# A nanobody against kinesin light chain, mutation by mutation

The target is kinesin light chain, shown here as a stretch that may be a single domain.

Target sequence: MYGKKGQYEQAIKYYEESLKMNKLVYQDEPHPNVANTFNDLGNVYNAYKQYDQAIKCYEESLMMSKLIYQDEPHPDVAAPLDGLGLAYNAKGQYEMAIKYHEESLKLNKLIYQDEPHPSIADSFNNLGLTYRYKGQYEQAIRYYEESLKINKLIYHIEPHPIVAVSFNNLGLAYRAKGQYDQAINYLIQALKLLS

Starting nanobody: QVQLQESGGGLVQPGGSLRLSCAASGSTDGIKLMGWYRQVPGKERELVATIISSGKTAFADSARGRFTISRGNAKNTVYLQMNNLKPEDTAVYYCWSRKGFFSSRETWGQGTQVTVSS

Predicted complex (target, then binder):
Amino acid sequence: MYGKKGQYEQAIKYYEESLKMNKLVYQDEPHPNVANTFNDLGNVYNAYKQYDQAIKCYEESLMMSKLIYQDEPHPDVAAPLDGLGLAYNAKGQYEMAIKYHEESLKLNKLIYQDEPHPSIADSFNNLGLTYRYKGQYEQAIRYYEESLKINKLIYHIEPHPIVAVSFNNLGLAYRAKGQYDQAINYLIQALKLLS
Amino acid sequence: QVQLQESGGGLVQPGGSLRLSCAASGSTDGIKLMGWYRQVPGKERELVATIISSGKTAFADSARGRFTISRGNAKNTVYLQMNNLKPEDTAVYYCWSRKGFFSSRETWGQGTQVTVSS
């Protein structure tokens, strides 16, 4: 085995064969399984750092999901939007990344209607990450704080690794802003949850 | 072998309307999707709207509620009705078609300029 490169290439091959079979099974019509297969293939390309190919796959998933669900908010529409946001962020195209993550956040808020949900926390975290890479640290902190608030509501009585990730992200953003005392405080909280 | 011919672009004031049309010719059997992309110079093309043979549609978030897409009686013509146009809608609009949902056989038009004065 040649390690991760061979695994990514084999996964790509299997998803492409799945898409060929889906054409026969679903008679060349939009279907959630095909949309999800495109999204999963996008995730493989994104992990393989083939960002242009990932974006193409997410765009196909997004178009198909919109054709299926029309005006209905649906997780299958939000997922490829998050994928596009992550891929554009990795390419350094932060305005595009923000656009897609904000669209996903808007949908997730409609889907889950003010209930704490991991998808909403993830959308806030992704926006925080993108603003941090863009150098807008105050905005990044606001988004990370929203993500942390939601994750604490979900996991309120147990130490949880995702809450530690939220603390770590806040620590990194405060450090980048030059507020080292607050950064140290958050990083210590992250370490306490991981121990 | 599919050729796409756009028309209907032009200059319009903010709040105005334009209707773009696109006619497909040549080997049009099996066209499943038709629609519109737009491109602002220096940016990537963005899907604006698409319509499939069953009549279902999909729109970019920025177009939802302002634009409608329809097929003509000949079924190889597609129209984009653009209402309440804004300066940010200024772009080259490309007609686009695909012979199957899963096919890589895509055809692009030459593009038509839409300019919304600021």

Every structure and every binding effect described below is computed, not measured at the bench.

## 1. I52R with K99H

Counting residues sequentially along each chain, the binder's I52 sits in CDR2 and packs on the target's P30 and L67. K99, in CDR3, has no steady contact with the target. This mutant turns the first into arginine and the second into histidine.

The pair is predicted to impair binding severely, so the starting design remains the best design so far. The model finds no reliable placement for either new side chain. A likely reason is that arginine brings a positive charge to a greasy spot, but two mutations made together cannot be told apart.

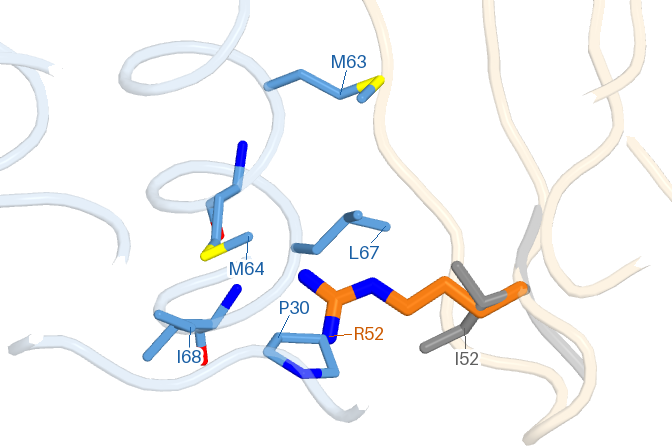
I52R laid onto the earlier design's pose, with the old side chain in gray, the new one in orange and the target's P30, M63, M64, L67 and I68 in blue. Dashes in these pictures mark polar contacts in a single prediction; the text follows the consensus of the predictions, so the two can differ.

## 2. F102D

F102 lies in CDR3 and packs on the target's K23, D28, V34 and M64. The mutation replaces this large aromatic ring with a small, negatively charged side chain.

F102D is predicted to improve binding, and it becomes the best design so far. On paper the exchange looks costly, since D102 only grazes K23 and the other contacts go. The binder's E106 also no longer sits close to the target's E60, a pairing of like charges. An acid near the basic K23 may suit this spot better than an aromatic ring does.

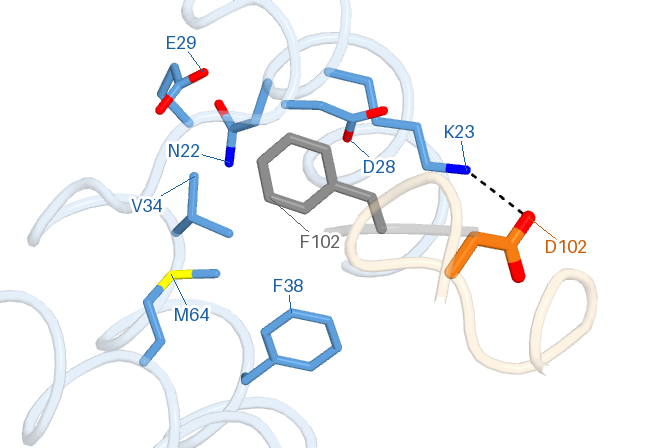
F102D beside the target's N22, K23, D28, E29, V34, F38 and M64.

## 3. I52R

Here the arginine at position 52 returns alone, on the design that carries D102. As before, the residue it replaces packs on the target's P30 and L67.

By itself, I52R is predicted to be strongly deleterious, and the best design so far is unchanged. Once again the modelled complex is too uncertain for contacts to be read. With no second mutation to share the blame, the loss belongs to the arginine, probably because a charged side chain is a poor substitute for a hydrophobic one against P30 and L67.

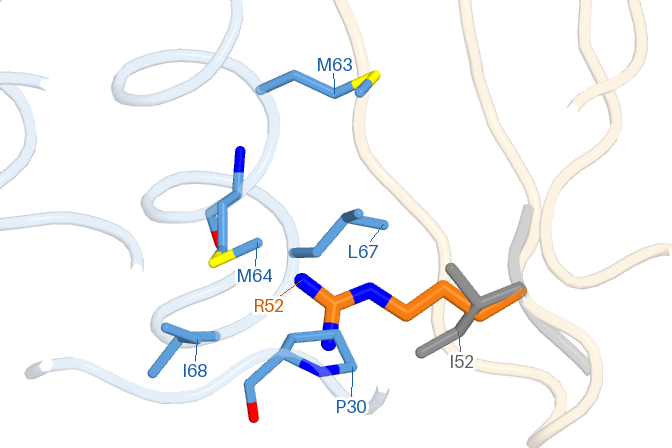
I52R laid onto the earlier design's pose, near the target's P30, M63, M64, L67 and I68.

## 4. F101L

F101, next to D102 in CDR3, packs on the target's D28, E29, P30 and M64. Leucine keeps the position hydrophobic but gives up the aromatic ring.

The mutation is predicted to be neutral, and F101 stays in the best design so far. L101 still packs on D28, E29 and P30, and its backbone hydrogen-bonds to D28, but the packing on M64 is gone. Elsewhere, the side chain of the binder's K32 gains a hydrogen bond to the backbone of D28, while E106 again comes close to E60. These gains and losses may roughly cancel.

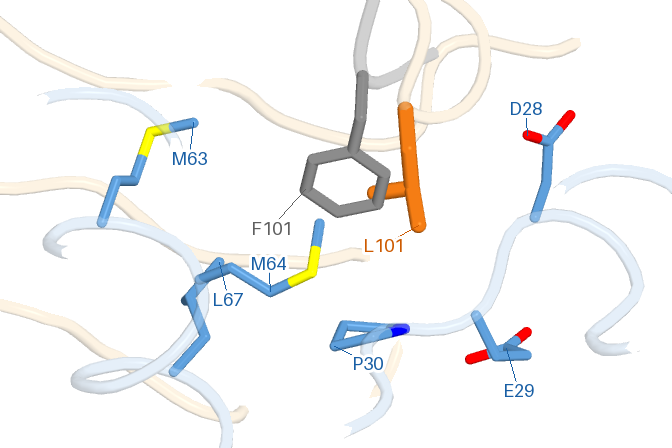
F101L and the target's D28, E29, P30, M63, M64 and L67.

## 5. A58L

A58 is a small CDR2 residue that packs on the target's K66 and L67. Leucine is also hydrophobic, but considerably larger.

A58L is predicted to impair binding, so alanine is retained. L58 keeps both contacts, and the backbone of the binder's S103 gains a hydrogen bond to E60. The damage shows up among the neighbours: E46 loses its salt bridge with the target's K99, and both L47 and T50 stop packing on M63. The extra bulk probably has no room here without disturbing the residues around it.

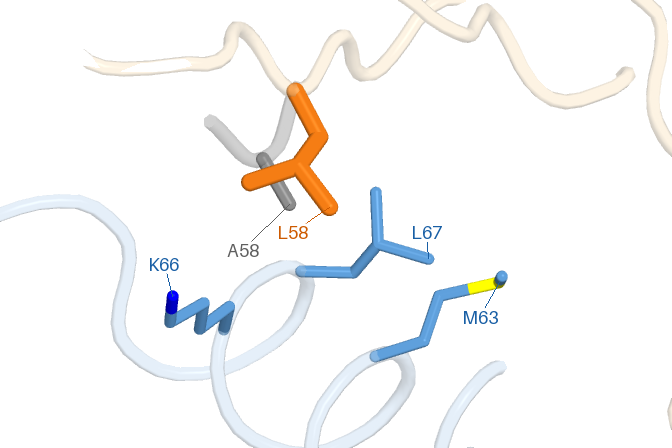
A58L against the target's M63, K66 and L67.

## 6. R98Q with S103G

Both residues are in CDR3. R98 forms a salt bridge with the target's E60, and S103 touches that same glutamate only lightly. The mutant has a neutral glutamine at 98 and a glycine, with no side chain, at 103.

Together they are predicted to be strongly deleterious, and neither is kept. No trustworthy pose emerges from which to read new contacts. Glutamine carries no charge and cannot replace the salt bridge to E60, which may account for much of the loss, though the part played by S103G is unknown.

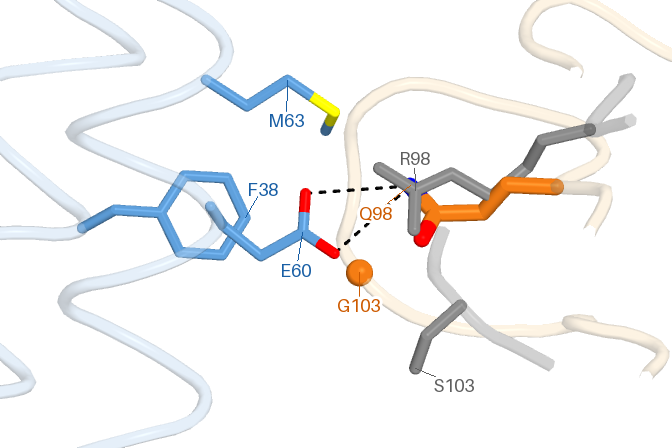
R98Q and S103G near the target's F38, E60 and M63.

## 7. L33Y

L33 is a CDR1 residue that packs on the target's M63. Tyrosine is larger and aromatic, and adds a polar hydroxyl.

L33Y is predicted to be beneficial and joins D102 in the best design so far. Y33 still packs on M63 and now reaches L67 as well. The broader side chain probably covers more of this hydrophobic patch.

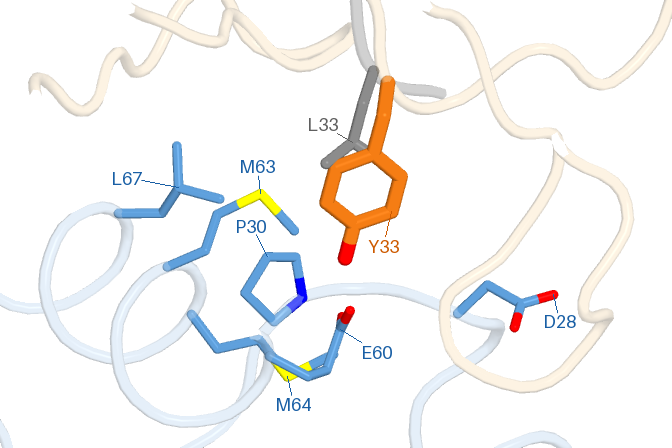
L33Y with the target's D28, P30, E60, M63, M64 and L67.

## 8. A58V with F101I

A58 packs on the target's K66 and L67. In the current best design, F101 packs on N22, K23, D28, V34 and M64. This mutant enlarges the first residue slightly, to valine, and trades the aromatic ring of the second for isoleucine.

The combination is predicted to impair binding severely, and the best design so far stands. The binder is no longer placed with any confidence. Added bulk at 58 and a lost ring at 101 could each contribute, and this mutant cannot separate them.

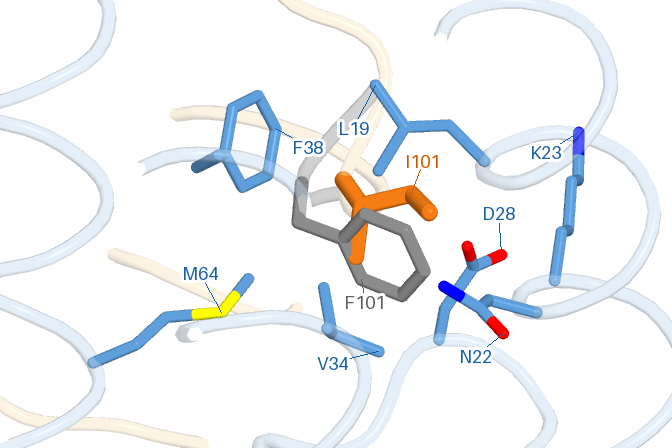
F101I around the target's L19, N22, K23, D28, V34, F38 and M64.

## 9. F59P with F101L

The backbone of F59, in CDR2, hydrogen-bonds to the target's K66. Proline replaces it here, while leucine replaces F101, which packs on N22, K23, D28, V34 and M64.

This mutant is predicted to be strongly deleterious and is set aside. Its contacts cannot be read with confidence. F101L alone was neutral in an earlier background, so suspicion leans towards F59P: proline stiffens the backbone and may disrupt the bond to K66. That remains a suspicion, because the surrounding design has changed since then.

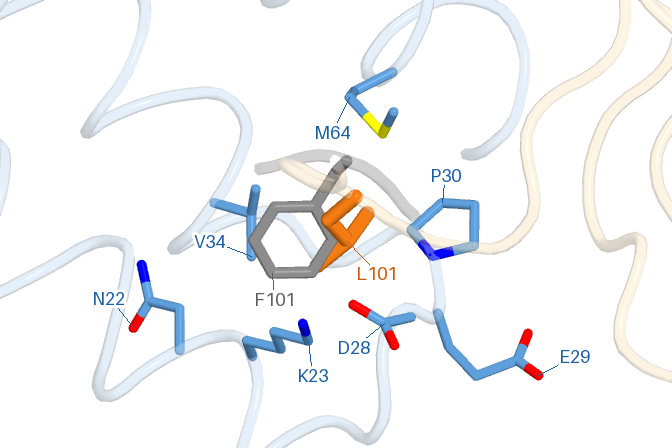
F101L among the target's N22, K23, D28, E29, P30, V34 and M64.

## 10. G100I with D102G

Two CDR3 positions change. G100 lightly touches the target's D28, and D102 lightly touches K23. Isoleucine puts a bulky side chain at 100, while glycine removes the acid at 102.

The pair is predicted to impair binding severely, so G100 and D102 both remain. The model does not settle on a dependable arrangement. Bulk at a position that had no side chain may disturb the loop, and losing the negative charge near K23 may also hurt.

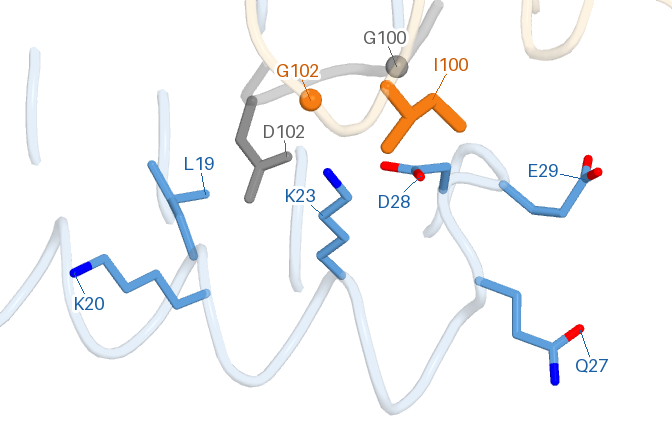
G100I and D102G laid onto the earlier design's pose, near the target's L19, K20, K23, Q27, D28 and E29.

## 11. Y33L with I52Y and D102F

This mutant restores the starting residues at two positions and adds a new one at a third. Y33 packs on the target's M63 and L67, I52 on P30 and L67, and D102 grazes K23.

Overall the mutant is predicted to be neutral, and the best design so far is kept. L33 retains only M63. Y52 keeps P30 and L67, and its side chain adds a hydrogen bond to the backbone of D28. F102 packs on L19, N22, K23, D28 and V34, and its backbone hydrogen-bonds to D28. F101 shifts towards P30 and L67, away from K23 and D28, while K32 loses its salt bridge with E29. The new contacts may offset the lost ones, but no single mutation can be judged.

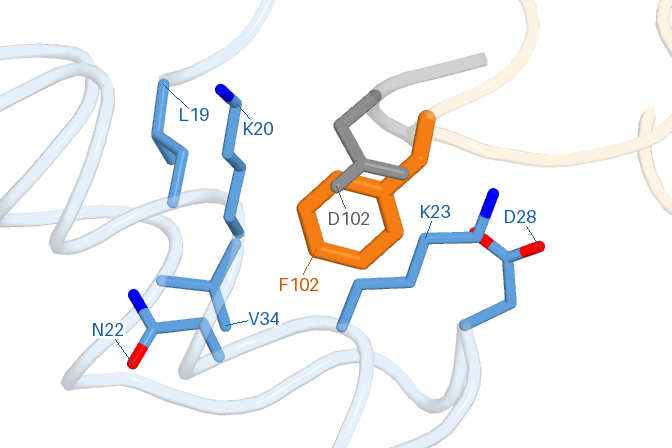
D102F with the target's L19, K20, N22, K23, D28 and V34.

## 12. S53I with T57M and F59Q

All three positions are in CDR2. S53 brushes the target's E29, the backbone of T57 hydrogen-bonds to Q70, and the backbone of F59 does the same to K66. The first two become larger and hydrophobic, and the third becomes polar.

The triple mutant is predicted to be strongly deleterious, leaving the best design so far untouched. With no dependable pose, the contacts do not show which change does the harm.

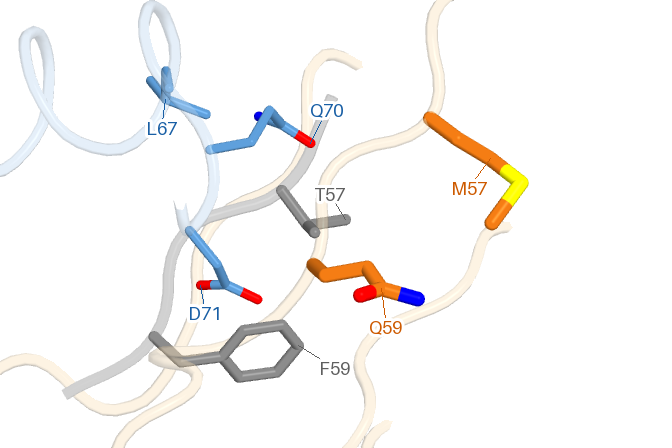
T57M and F59Q laid onto the earlier design's pose, near the target's L67, Q70 and D71.

## 13. K32E with S54N and F101W

K32, in CDR1, forms a salt bridge with the target's E29. S54, in CDR2, has no steady contact, and F101 packs on N22, K23, D28, V34 and M64. The mutant reverses the charge at 32, makes a modest polar swap at 54 and installs a larger aromatic ring at 101.

The combination is predicted to improve binding, and all three mutations enter the best design so far. W101 keeps every contact of F101, adds packing on L19 and F38, and its side chain hydrogen-bonds to the backbone of Q27. E32 packs on D28 despite the like charges, N54 still touches nothing steadily, and T50 stops packing on L67. The larger ring is the likeliest source of the gain, though the three are not tested apart.

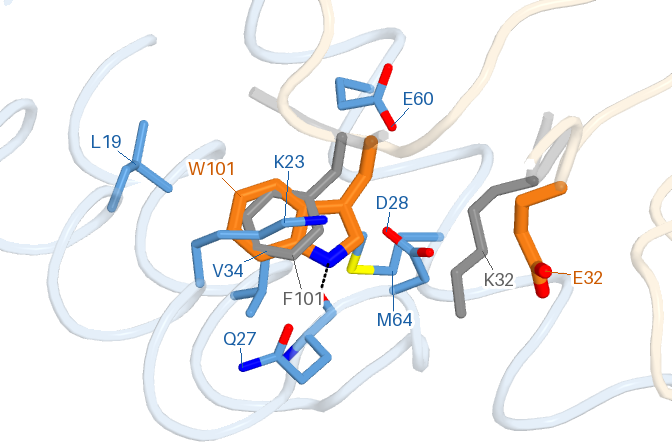
F101W and K32E near the target's L19, K23, Q27, D28, V34, E60 and M64.

## 14. Y33N with F59M and W101Y

Y33 packs on the target's M63 and L67, and the backbone of F59 hydrogen-bonds to K66. W101 packs on L19, N22, K23, D28, V34, F38 and M64, with its side-chain hydrogen bond to Q27. These three become asparagine, methionine and tyrosine.

The mutant is predicted to be strongly deleterious, so none is carried forward. N33 hardly meets M63 and L67, while M59 keeps the bond to K66. Y101 still packs on K23, V34, F38 and M64, and its side chain hydrogen-bonds to the backbone of L19 and K23, but the contacts with N22, D28 and Q27 disappear. Smaller side chains at 33 and 101 probably cover the hydrophobic surface less well, though the shares are unclear.

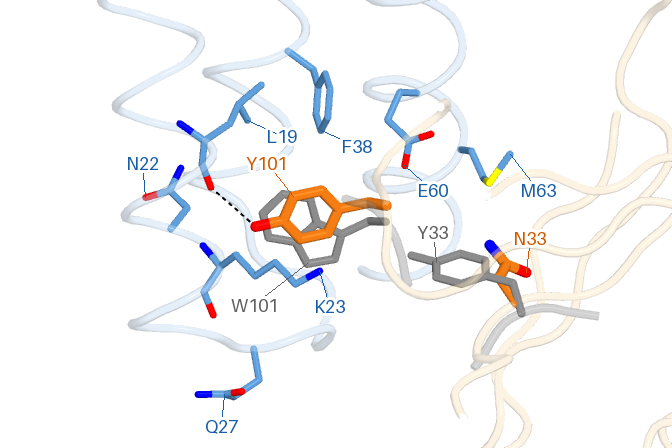
W101Y and Y33N with the target's L19, N22, K23, Q27, F38, E60 and M63.

## 15. W101F with D102L

W101 makes the broad contacts just described. In the current best design, D102 packs on the target's K23 and forms a salt bridge with it, though it also lies close to the like-charged D28. Phenylalanine returns at 101, and leucine removes the charge at 102.

Together they are predicted to impair binding, and W101 and D102 stay. F101 holds on to K23, D28, V34, F38 and M64 but loses L19, N22 and the bond to Q27. L102 packs on L19, K20 and K23 without any salt bridge. The smaller ring and the missing charge may both matter.

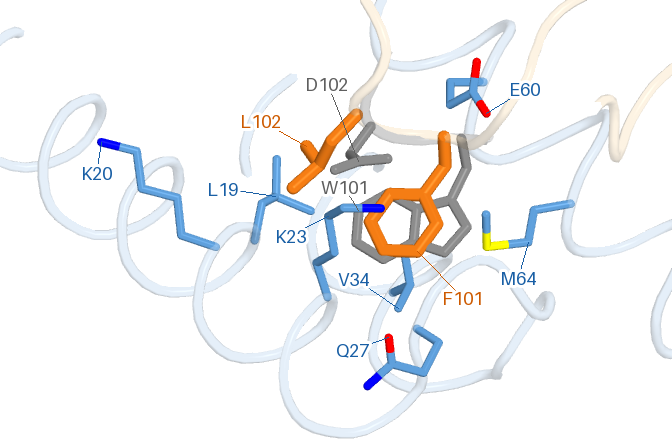
W101F and D102L beside the target's L19, K20, K23, Q27, V34, E60 and M64.

## 16. K99G with S103D

Neither CDR3 residue has a steady contact with the target in the current best design. Glycine removes a positive charge at 99, and aspartate adds a negative one at 103.

The pair is predicted to be beneficial, and both mutations are adopted. Yet G99 and D103 make no steady contact either, so the contacts do not explain the gain, and it cannot be assigned to one of the two.

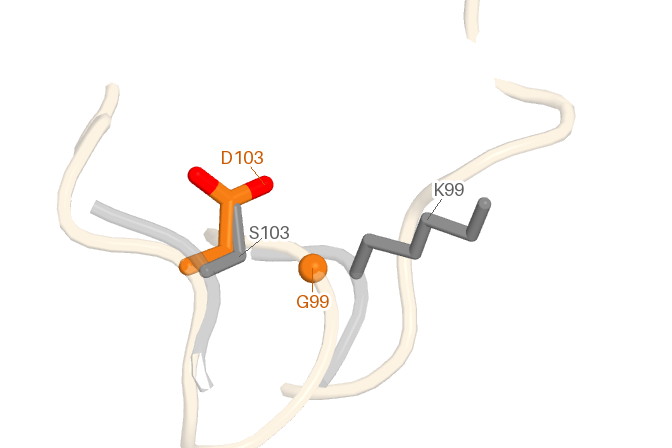
K99G and S103D, with no target residue close enough to be drawn.

## 17. Y33H with T50N and K56R

Y33 packs on the target's M63 and L67. The two CDR2 residues lie nearby, T50 packing on M63 and K56 on L67. Histidine, asparagine and arginine take their places.

The mutant is predicted to be neutral, and the best design so far is retained. H33 meets M63 and L67 only weakly, and N50 still packs on M63. R56 packs on L67 and Q70, and its side chain hydrogen-bonds to the backbone of L67 and I68. N54 also gains a hydrogen bond to E29. The polar gains may make up for the weaker packing at 33.

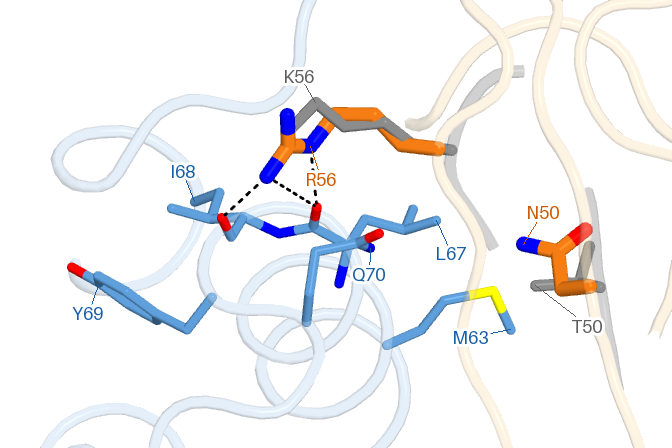
K56R and T50N near the target's M63, L67, I68, Y69 and Q70.

## 18. T57I with G100D

The backbone of T57 hydrogen-bonds to the target's Q70, and G100 lightly touches K23 and D28. The mutant places a hydrophobic side chain at 57 and an acid at 100.

The pair is predicted to impair binding severely, and neither mutation is kept. I57 preserves the bond to Q70. D100 forms a salt bridge with K23 but sits close to D28, while E32 and W101 both stop packing on D28. A second acid beside D28 may be unwelcome, though T57I could also contribute.

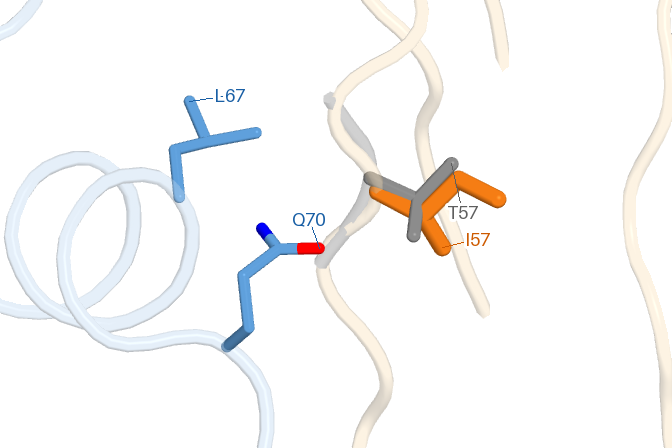
T57I with the target's L67 and Q70.

## The final design

The best design overall is the mutant from the sixteenth trial. It carries K32E, L33Y, S54N, K99G, F101W, F102D and S103D, and is predicted to bind far better than the starting nanobody.

Final nanobody: QVQLQESGGGLVQPGGSLRLSCAASGSTDGIEYMGWYRQVPGKERELVATIISNGKTAFADSARGRFTISRGNAKNTVYLQMNNLKPEDTAVYYCWSRGGWDDSRETWGQGTQVTVSS

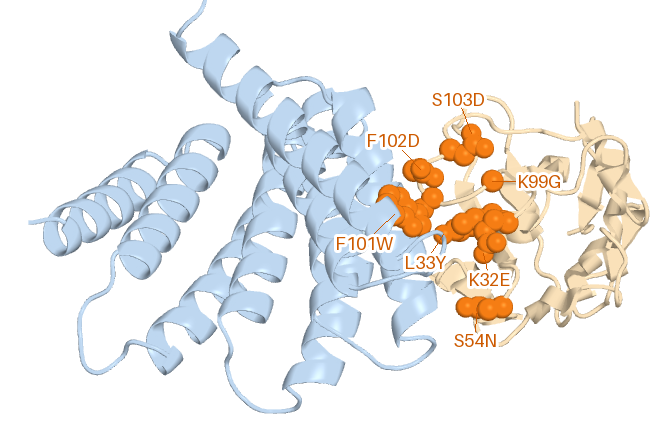
The whole final complex, with the target in pale blue, the binder in pale orange and the side chains that differ from the start as orange spheres.

## What this target wants from a binder

The predictions favor a hydrophobic centre flanked by well-placed charges. Position 52 needs an uncharged side chain that can pack on the target's P30 and L67. Isoleucine serves, tyrosine is tolerated in a combination, and arginine is clearly unfavorable. Position 58 is best kept small: leucine alone is harmful, and valine appears only in a failing pair.

At 33, tyrosine beats leucine by packing on both M63 and L67. At 101, a large aromatic ring looks best. Tryptophan has the widest contacts, although it arrived with two other mutations, and leucine was neutral in an early background.

Among the charges, aspartate at 102 suits the neighbourhood of K23, and arginine at 98 pairs with E60, though its replacement was tested only alongside another change. The framework residues E46, D61 and R64 form salt bridges with the target's K99, K106 and D71. They were never mutated, so their importance is inferred from contacts alone.

Caution is sensible at 57, 59 and 100, where every replacement belonged to a combination predicted to be strongly deleterious. The gain from K99G with S103D is worth keeping, but it offers no contact-based rule to carry elsewhere.